# Minibinder variants against a Bacteroidota xylanase-family protein

## The site and the starting design

This site posed a mixed chemical problem. Greasy strand residues sat beside exposed aromatic rings, a lysine, and stretches of backbone able to hydrogen-bond. A binder had to cover the oily parts without leaving the polar groups unsatisfied. The target was a glycoside hydrolase xylanase family protein from Bacteroidota, possibly one domain of it, and the binder was a 68-residue minibinder.

Target sequence: MKKYILLIFLAAGITMTISCRKYPVDEKGLLITDNTTCYMSSFNLLGSDNQTVLVTIPTFANGLIDTVKGTVTATAKFGTNITKVKPYCSLGANDMLVDPFMGQWTDFTQPKTFTLISGTRKIKKVYTITVTVQQ

Starting binder sequence: SDQQYNTAKNTARYLVEKRPSPEKVLKAIEFIEEYYELIPDDDVELKRKVKRILRILRKLRRELIAEQ

All structures here were modelled, and whether a mutation helped, hurt or made no difference to binding was likewise computed, not measured.

In the starting model, the binder's helix 1 ran past target Leu31, Asn94 and Leu97, helix 2 covered Phe101, and the loop after helix 2 reached Lys86, Tyr88 and Trp105. This design was the first running best. Each variant below was built on the running best of its moment.

## Ser1 to Asn with Tyr14 to Ile

Introducing Ser1 to Asn and Tyr14 to Ile was predicted to lower binding to the target by a wide margin, so neither was kept. In helix 1, Tyr14 had lain against target Pro24, Val25 and Leu31; Ile14 kept only Leu31. Residue 1, in the loop before the helix, made only marginal contact either way. Binder Asn10 also lost its hydrogen bond to the backbone of target Asn94, while Lys18 gained contact with Tyr23. The likely reason is size: isoleucine was too small to cover what the tyrosine ring had covered.

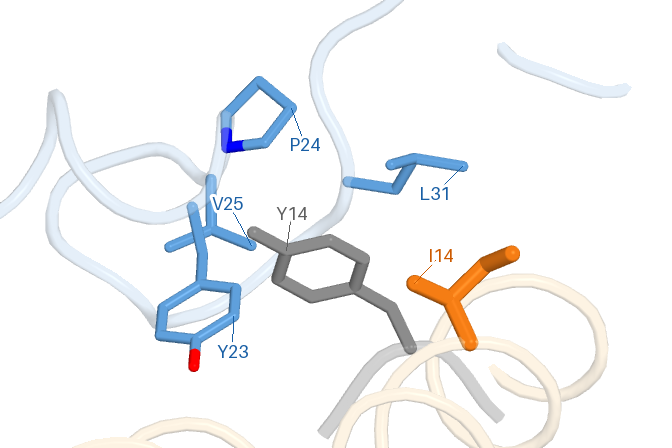
Close-up of Tyr14 to Ile, with the old side chain in gray, the new one in orange and target Tyr23, Pro24, Val25 and Leu31 in blue. Here and below, any dashes link polar atoms that lie close in one sampled model; the text follows the consensus of the predictions, so the two can differ.

## Pro20 to Ala with Ala28 to Leu

Honestly, the Pro20 to Ala, Ala28 to Leu mutant looked like a wash in the predictions, and the running best stayed as it was. Pro20, in the loop between helices 1 and 2, gave up its contact with target Tyr23 when it became alanine. In helix 2, Leu28 made only light contact with Gly29 and Leu30, where Ala28 had rested on Gly29. Binder Lys27 picked up a hydrogen bond to the backbone of target Glu27 and contact with Lys28. Small losses and gains may simply have offset each other.

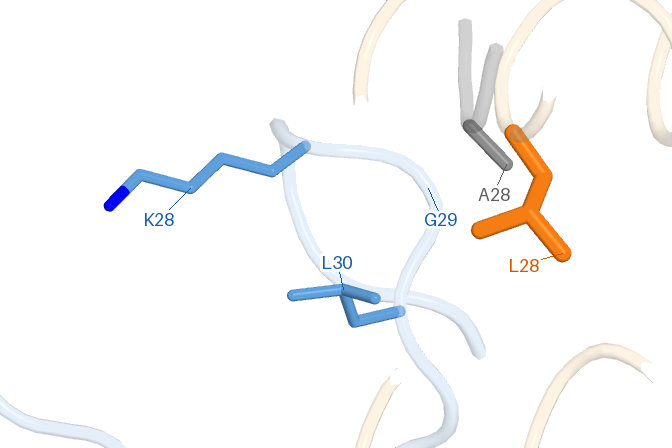
Close-up of Ala28 to Leu, with target Lys28, Gly29 and Leu30 drawn.

## Gln4 to Glu with Tyr14 to Phe

With Gln4 to Glu and Tyr14 to Phe, the binder was expected to bind the target less avidly, and the pair was dropped. Phe14 kept all of tyrosine's contacts and added Tyr23, so lost coverage there does not explain the result. At the start of helix 1, Gln4 had paired a hydrogen bond to the backbone of target Val98 with contact on Phe101; Glu4 kept only Phe101. That missing bond is a plausible cause, though the loss of tyrosine's hydroxyl cannot be excluded.

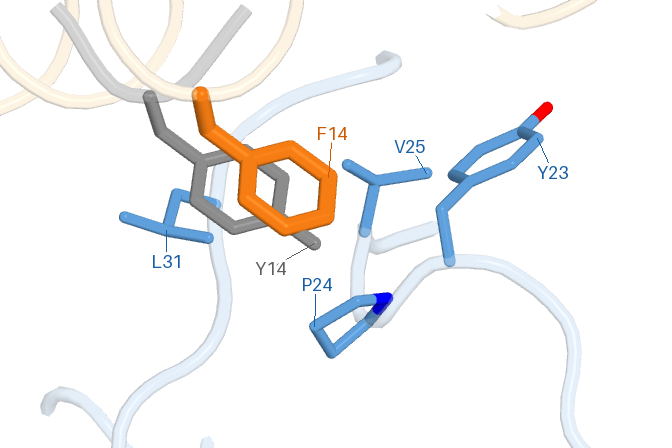
Close-up of Tyr14 to Phe, with target Tyr23, Pro24, Val25 and Leu31 drawn.

## Thr7 to Met with Ser21 to Phe

For binding to the target, Thr7 to Met with Ser21 to Phe was predicted to be strongly detrimental, and the running best did not change. Thr7, in helix 1, had made a hydrogen bond to the backbone of target Met96 and lain against Leu97. Met7 touched Leu31, Asp95 and Leu97 but could not replace the bond, since its side chain has no group suited to the job. Residue 21, in the loop after helix 1, had no steady target contact before or after. Nearby, Gln3 lost Cys89 and Asn6 lost Asn94. The trade of a polar group for a bulky, greasy one probably mattered, but the pair was not separated.

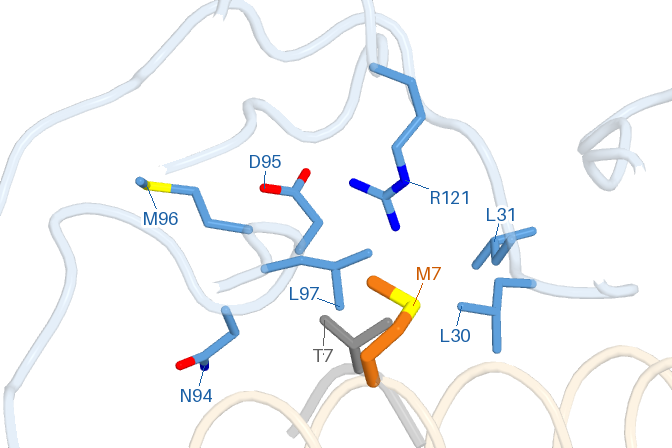
Close-up of Thr7 to Met, with target Leu30, Leu31, Asn94, Asp95, Met96, Leu97 and Arg121 drawn.

## Gln4 to Arg with Tyr14 to Arg

If the binder underwent Gln4 to Arg and Tyr14 to Arg, its complex with the target was predicted to form far less readily, and both arginines were discarded. The model gave no trustworthy placement for either new side chain, so there are no new contacts to compare. What was at stake was Gln4's bond to the Val98 backbone and its contact with Phe101, plus Tyr14's cover over Pro24, Val25 and Leu31. Long, charged side chains would be expected to suit that greasy patch poorly.

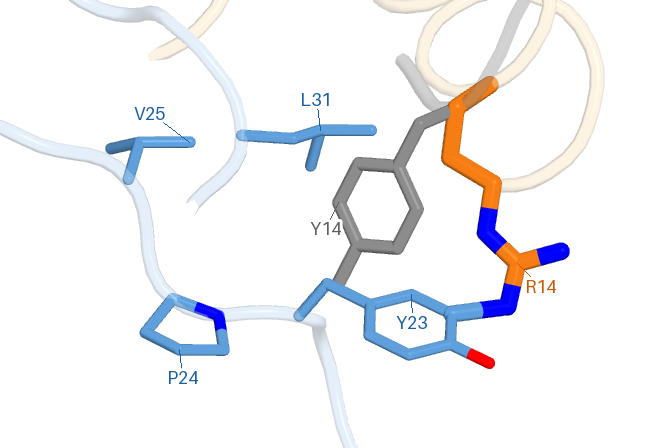
Close-up of Tyr14 to Arg, with target Tyr23, Pro24, Val25 and Leu31 drawn.

## Lys18 to Glu with Asp42 to Glu

Entry for Lys18 to Glu and Asp42 to Glu: relative to the running best, predicted binding deteriorated, and neither mutation was carried forward. Near the end of helix 1, Glu18 formed a salt bridge with target Arg21, where Lys18 had made no steady contact. In the loop after helix 2, Asp42 had paired with target Lys86; the longer Glu42 turned to Trp105 instead, touching it and hydrogen-bonding to it. The lost Lys86 salt bridge may have outweighed the new one at Arg21.

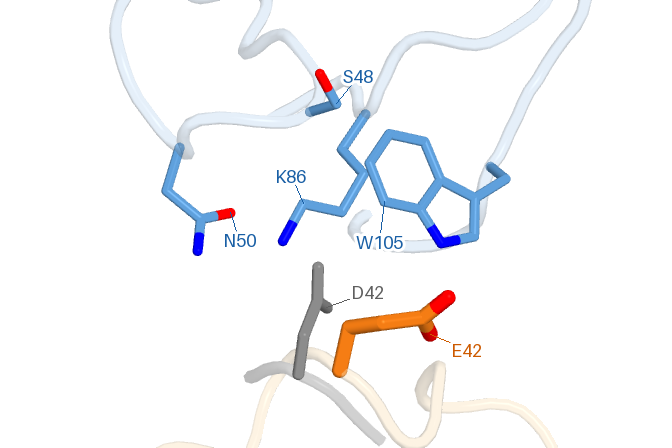
Close-up of Asp42 to Glu, with target Ser48, Asn50, Lys86 and Trp105 drawn.

## Gln4 to Phe with Tyr14 to Gln

Introducing Gln4 to Phe and Tyr14 to Gln was predicted to lower binding to the target severely, and the running best was retained. Phe4 touched Leu97 and Phe101 but lost the hydrogen bond to Val98's backbone. Gln14 held only Leu31, giving up Pro24 and Val25. Asn10 and Thr11 also lost their hydrogen bonds to the backbones of Asn94 and Leu31, although Thr7 gained one to Asn94. The swap put grease where a polar group had been bonding and a polar group where a ring had been covering, which plausibly hurt at both ends.

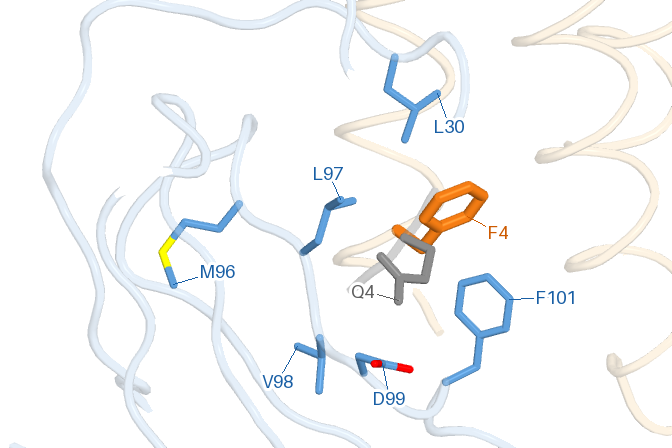
Close-up of Gln4 to Phe, with target Leu30, Met96, Leu97, Val98, Asp99 and Phe101 drawn.

## Asp2 to Asn with Leu38 to His

Honestly, the Asp2 to Asn, Leu38 to His mutant looked like an improvement in the predictions, and both mutations entered the running best. In helix 2, His38 touched the same residues as Leu38 had, Phe101 and Gln104. In the first loop, Asn2 only grazed Cys89, where Asp2 had made no steady contact. Around them, Glu34 came to rest on Phe101 and Asp42 gained a hydrogen bond to Asn50, while Pro40 lost Gln104 and Trp105. An aromatic, polar histidine may suit a phenylalanine beside a glutamine, but the contacts do not settle which mutation helped.

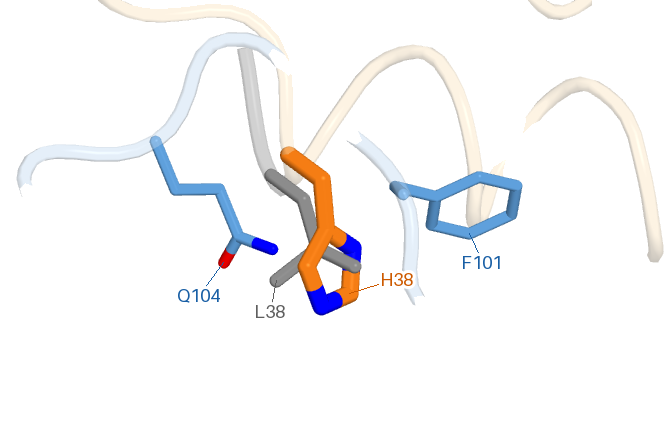
Close-up of Leu38 to His, with target Phe101 and Gln104 drawn.

## Ala8 to Pro with Asn10 to Ile

With Ala8 to Pro and Asn10 to Ile, the binder was predicted to bind the target more avidly, and the pair joined the running best. Both sit in helix 1. Asn10 had hydrogen-bonded to the backbone of target Asn94; Ile10 gave that up for contact with Leu31 and Asp95. Residue 8 had no steady contact in either form. Gln4 shifted its hydrogen bond from the Val98 backbone to that of Met102, and Pro40 touched Trp105 again. Greasy contact with Leu31 probably contributed, though Pro8's share is unknown.

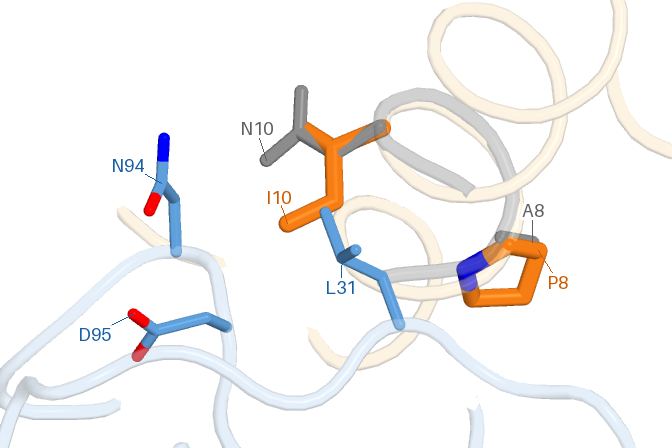
Close-up of Asn10 to Ile and Ala8 to Pro, with target Leu31, Asn94 and Asp95 drawn.

## Gln4 to Asn with Thr11 to Val

For binding to the target, Gln4 to Asn with Thr11 to Val was predicted to be badly detrimental, so the running best was unchanged. No reliable placement emerged for either new residue. Gln4 had been touching Phe101 and bonding to the Met102 backbone, while Thr11, in mid-helix 1, had lain against Leu30 and bonded to the Leu31 backbone. Asparagine is shorter than glutamine, and valine has no hydroxyl, so both hydrogen bonds were plausibly at risk.

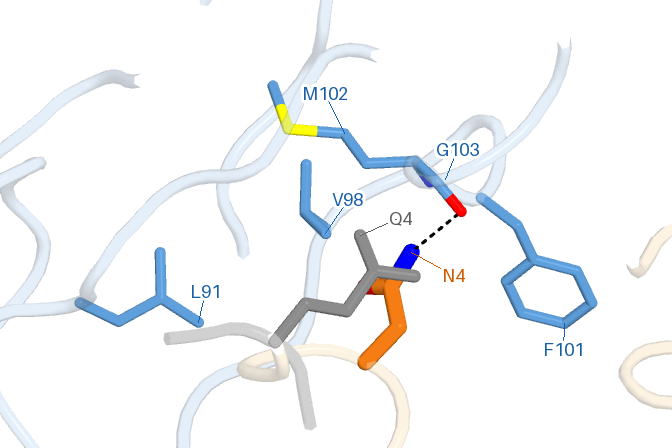
Close-up of Gln4 to Asn, with target Leu91, Val98, Phe101, Met102 and Gly103 drawn.

## Lys24 to Ile with Ile32 to Thr

If the binder underwent Lys24 to Ile and Ile32 to Thr, its complex with the target was predicted to form more readily, and both mutations were carried forward. At the start of helix 2, Lys24 had rested on target Val25; Ile24 rested on Tyr23 instead. Residue 32, also in helix 2, had no steady target contact before or after. Gln4 regained its bond to the Val98 backbone, Thr7 reached Asp95 and Ile10 reached Asn94, while Ala28 lost Gly29. An uncharged, greasy side chain beside Tyr23 is a reasonable part of the explanation, but the two mutations were not tested apart.

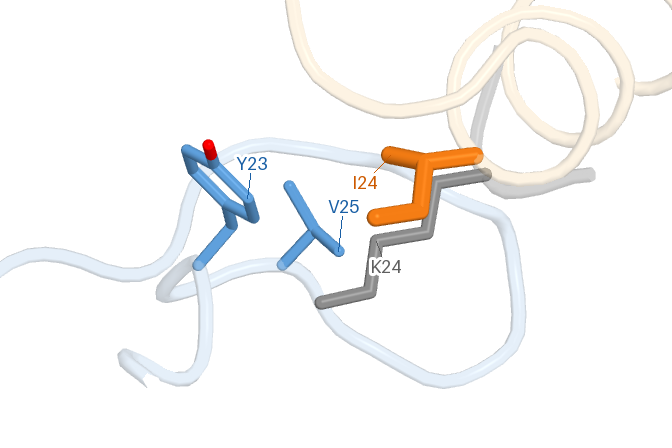
Close-up of Lys24 to Ile, with target Tyr23 and Val25 drawn.

## Glu34 to Lys with Leu46 to Gln

Entry for Glu34 to Lys and Leu46 to Gln: relative to the running best, predicted binding deteriorated, and the pair was left out. Glu34, in helix 2, had lain against target Phe101, which Lys34 only grazed. Leu46, in helix 3, had brushed Tyr88, and Gln46 lost even that. Elsewhere, Gln3 lost its hydrogen bond to Ser90 and Gln4 its bond to the Val98 backbone. Thinner cover over Phe101 may have played a part.

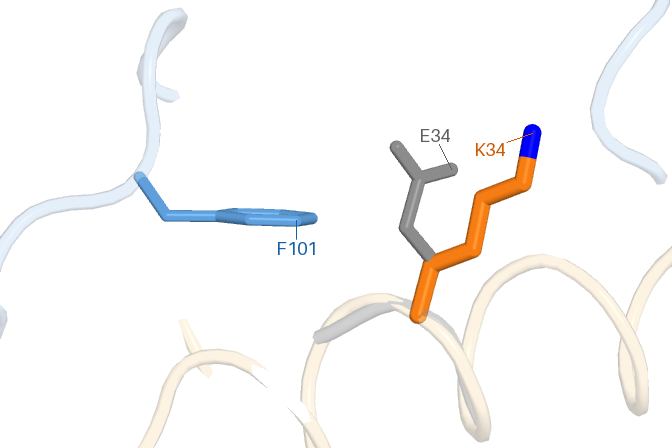
Close-up of Glu34 to Lys, with target Phe101 drawn.

## Phe31 to Ile with His38 to Tyr

Introducing Phe31 to Ile and His38 to Tyr was predicted to lower binding to the target greatly, and neither was kept. In helix 2, Phe31 had spanned target Lys28, Leu30 and Phe101; the smaller Ile31 lost Phe101. Tyr38 held Phe101 and Gln104 and added hydrogen bonds to both. Far from these positions, Asn2 lost its contact and its hydrogen bonds with Leu91. The missing aromatic ring at 31 is the likelier culprit, given what Tyr38 retained.

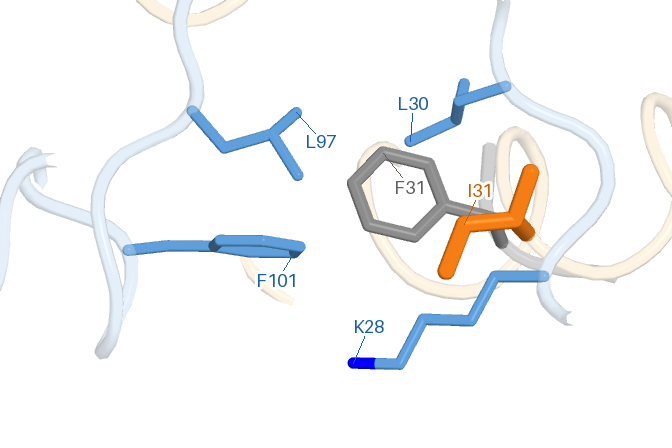
Close-up of Phe31 to Ile, with target Lys28, Leu30, Leu97 and Phe101 drawn.

## Asn2 to Ser with Gln4 to Phe

Honestly, the Asn2 to Ser, Gln4 to Phe mutant looked like a large step backward in the predictions, and the running best stood. Asn2 had by then settled against Leu91, Ala93 and Asn94, with hydrogen bonds to Leu91 from both its side chain and its backbone. Gln4 was bonding to the backbones of Val98 and Met102 and touching Phe101. Ser2 and Phe4 made no steady target contact at all. Losing two polar anchors at once fits the size of the drop, without dividing the blame.

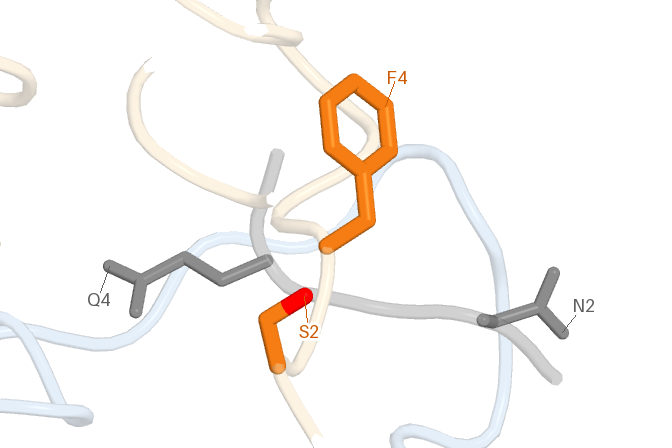
Close-up of Asn2 to Ser and Gln4 to Phe, with the old binder laid onto the new pose and no target residue close enough to be drawn.

## His38 to Tyr with Asp42 to Pro

With His38 to Tyr and Asp42 to Pro, the binder was expected to bind the target just about as before, so the running best was not replaced. Tyr38 kept Phe101 and Gln104, added Met102 and Gly103, and gained hydrogen bonds. Pro42 could not hold the salt bridge with Lys86, but the neighbouring Asp43 took it up. That substitution of one acid for another may explain why so little was lost.

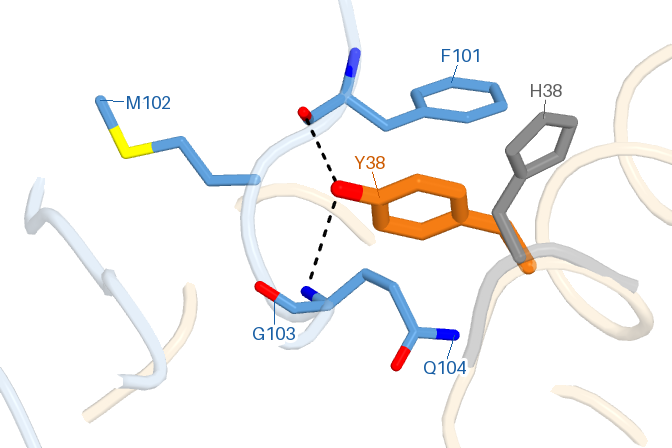
Close-up of His38 to Tyr, with target Phe101, Met102, Gly103 and Gln104 drawn.

## Gln4 to Met with Phe31 to Tyr

For binding to the target, Gln4 to Met with Phe31 to Tyr was predicted to be detrimental, and neither mutation was adopted. Tyr31 touched the same three residues as Phe31. Met4 lay against Val98 and Phe101 but lost both backbone hydrogen bonds, and Gln3 lost its bond to Ser90. The contacts point towards position 4, though tyrosine's added hydroxyl was not tested alone.

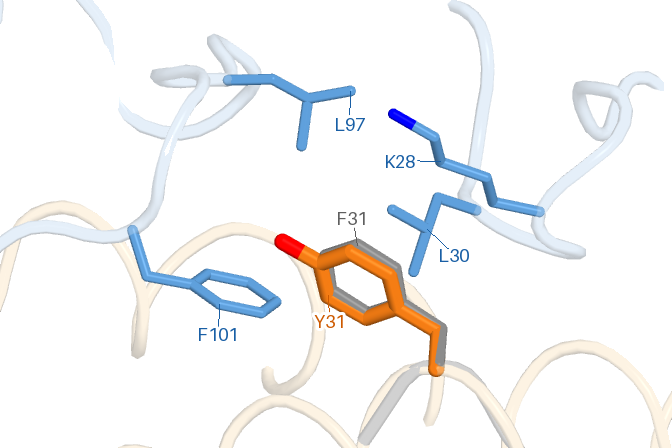
Close-up of Phe31 to Tyr, with target Lys28, Leu30, Leu97 and Phe101 drawn.

## The final design

The overall best was the variant that brought in Ile24 and Thr32, on top of Asn2, Pro8, Ile10 and His38. It was predicted to bind far better than the starting design.

Final binder sequence: SNQQYNTPKITARYLVEKRPSPEIVLKAIEFTEEYYEHIPDDDVELKRKVKRILRILRKLRRELIAEQ

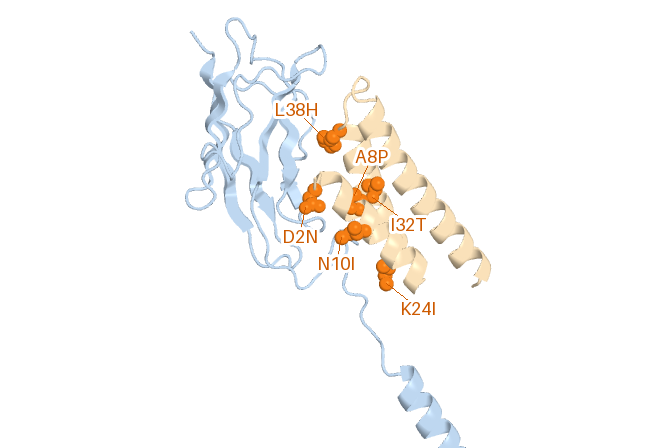
The whole final complex, with the target in pale blue, the binder in pale orange and the side chains that differ from the start as orange spheres.

## What this target wants from a binder

The predictions favor a helix 1 that mixes polar anchors with greasy cover. Position 4 wants glutamine, which can touch Phe101 while bonding to the backbone of Val98 or Met102. Every replacement tried there, whether acidic, basic, shorter or greasy, came out worse, though always alongside a second mutation. Threonine at 7 and 11 offers similar backbone bonds, and its single replacement at each position fared badly, again in company.

Position 14 favors tyrosine over Pro24, Val25 and Leu31. Small, polar or charged substitutes are best avoided, and even phenylalanine came with a loss. Isoleucine at 10 and 24 suits the greasy surroundings of Leu31 and Tyr23. Asparagine at 2 can anchor to Leu91.

On helix 2, phenylalanine at 31 is favored for reaching Lys28, Leu30 and Phe101. Position 38 is more forgiving: histidine arrived with a gain, and tyrosine appeared in one neutral pair. Glutamate at 34 looks preferable to lysine beside Phe101. In the loop that follows, an acid should face Lys86, and Asp43 may be able to cover for Asp42. Because mutations came in pairs, these are leanings rather than rules, and single-mutation tests would sharpen them.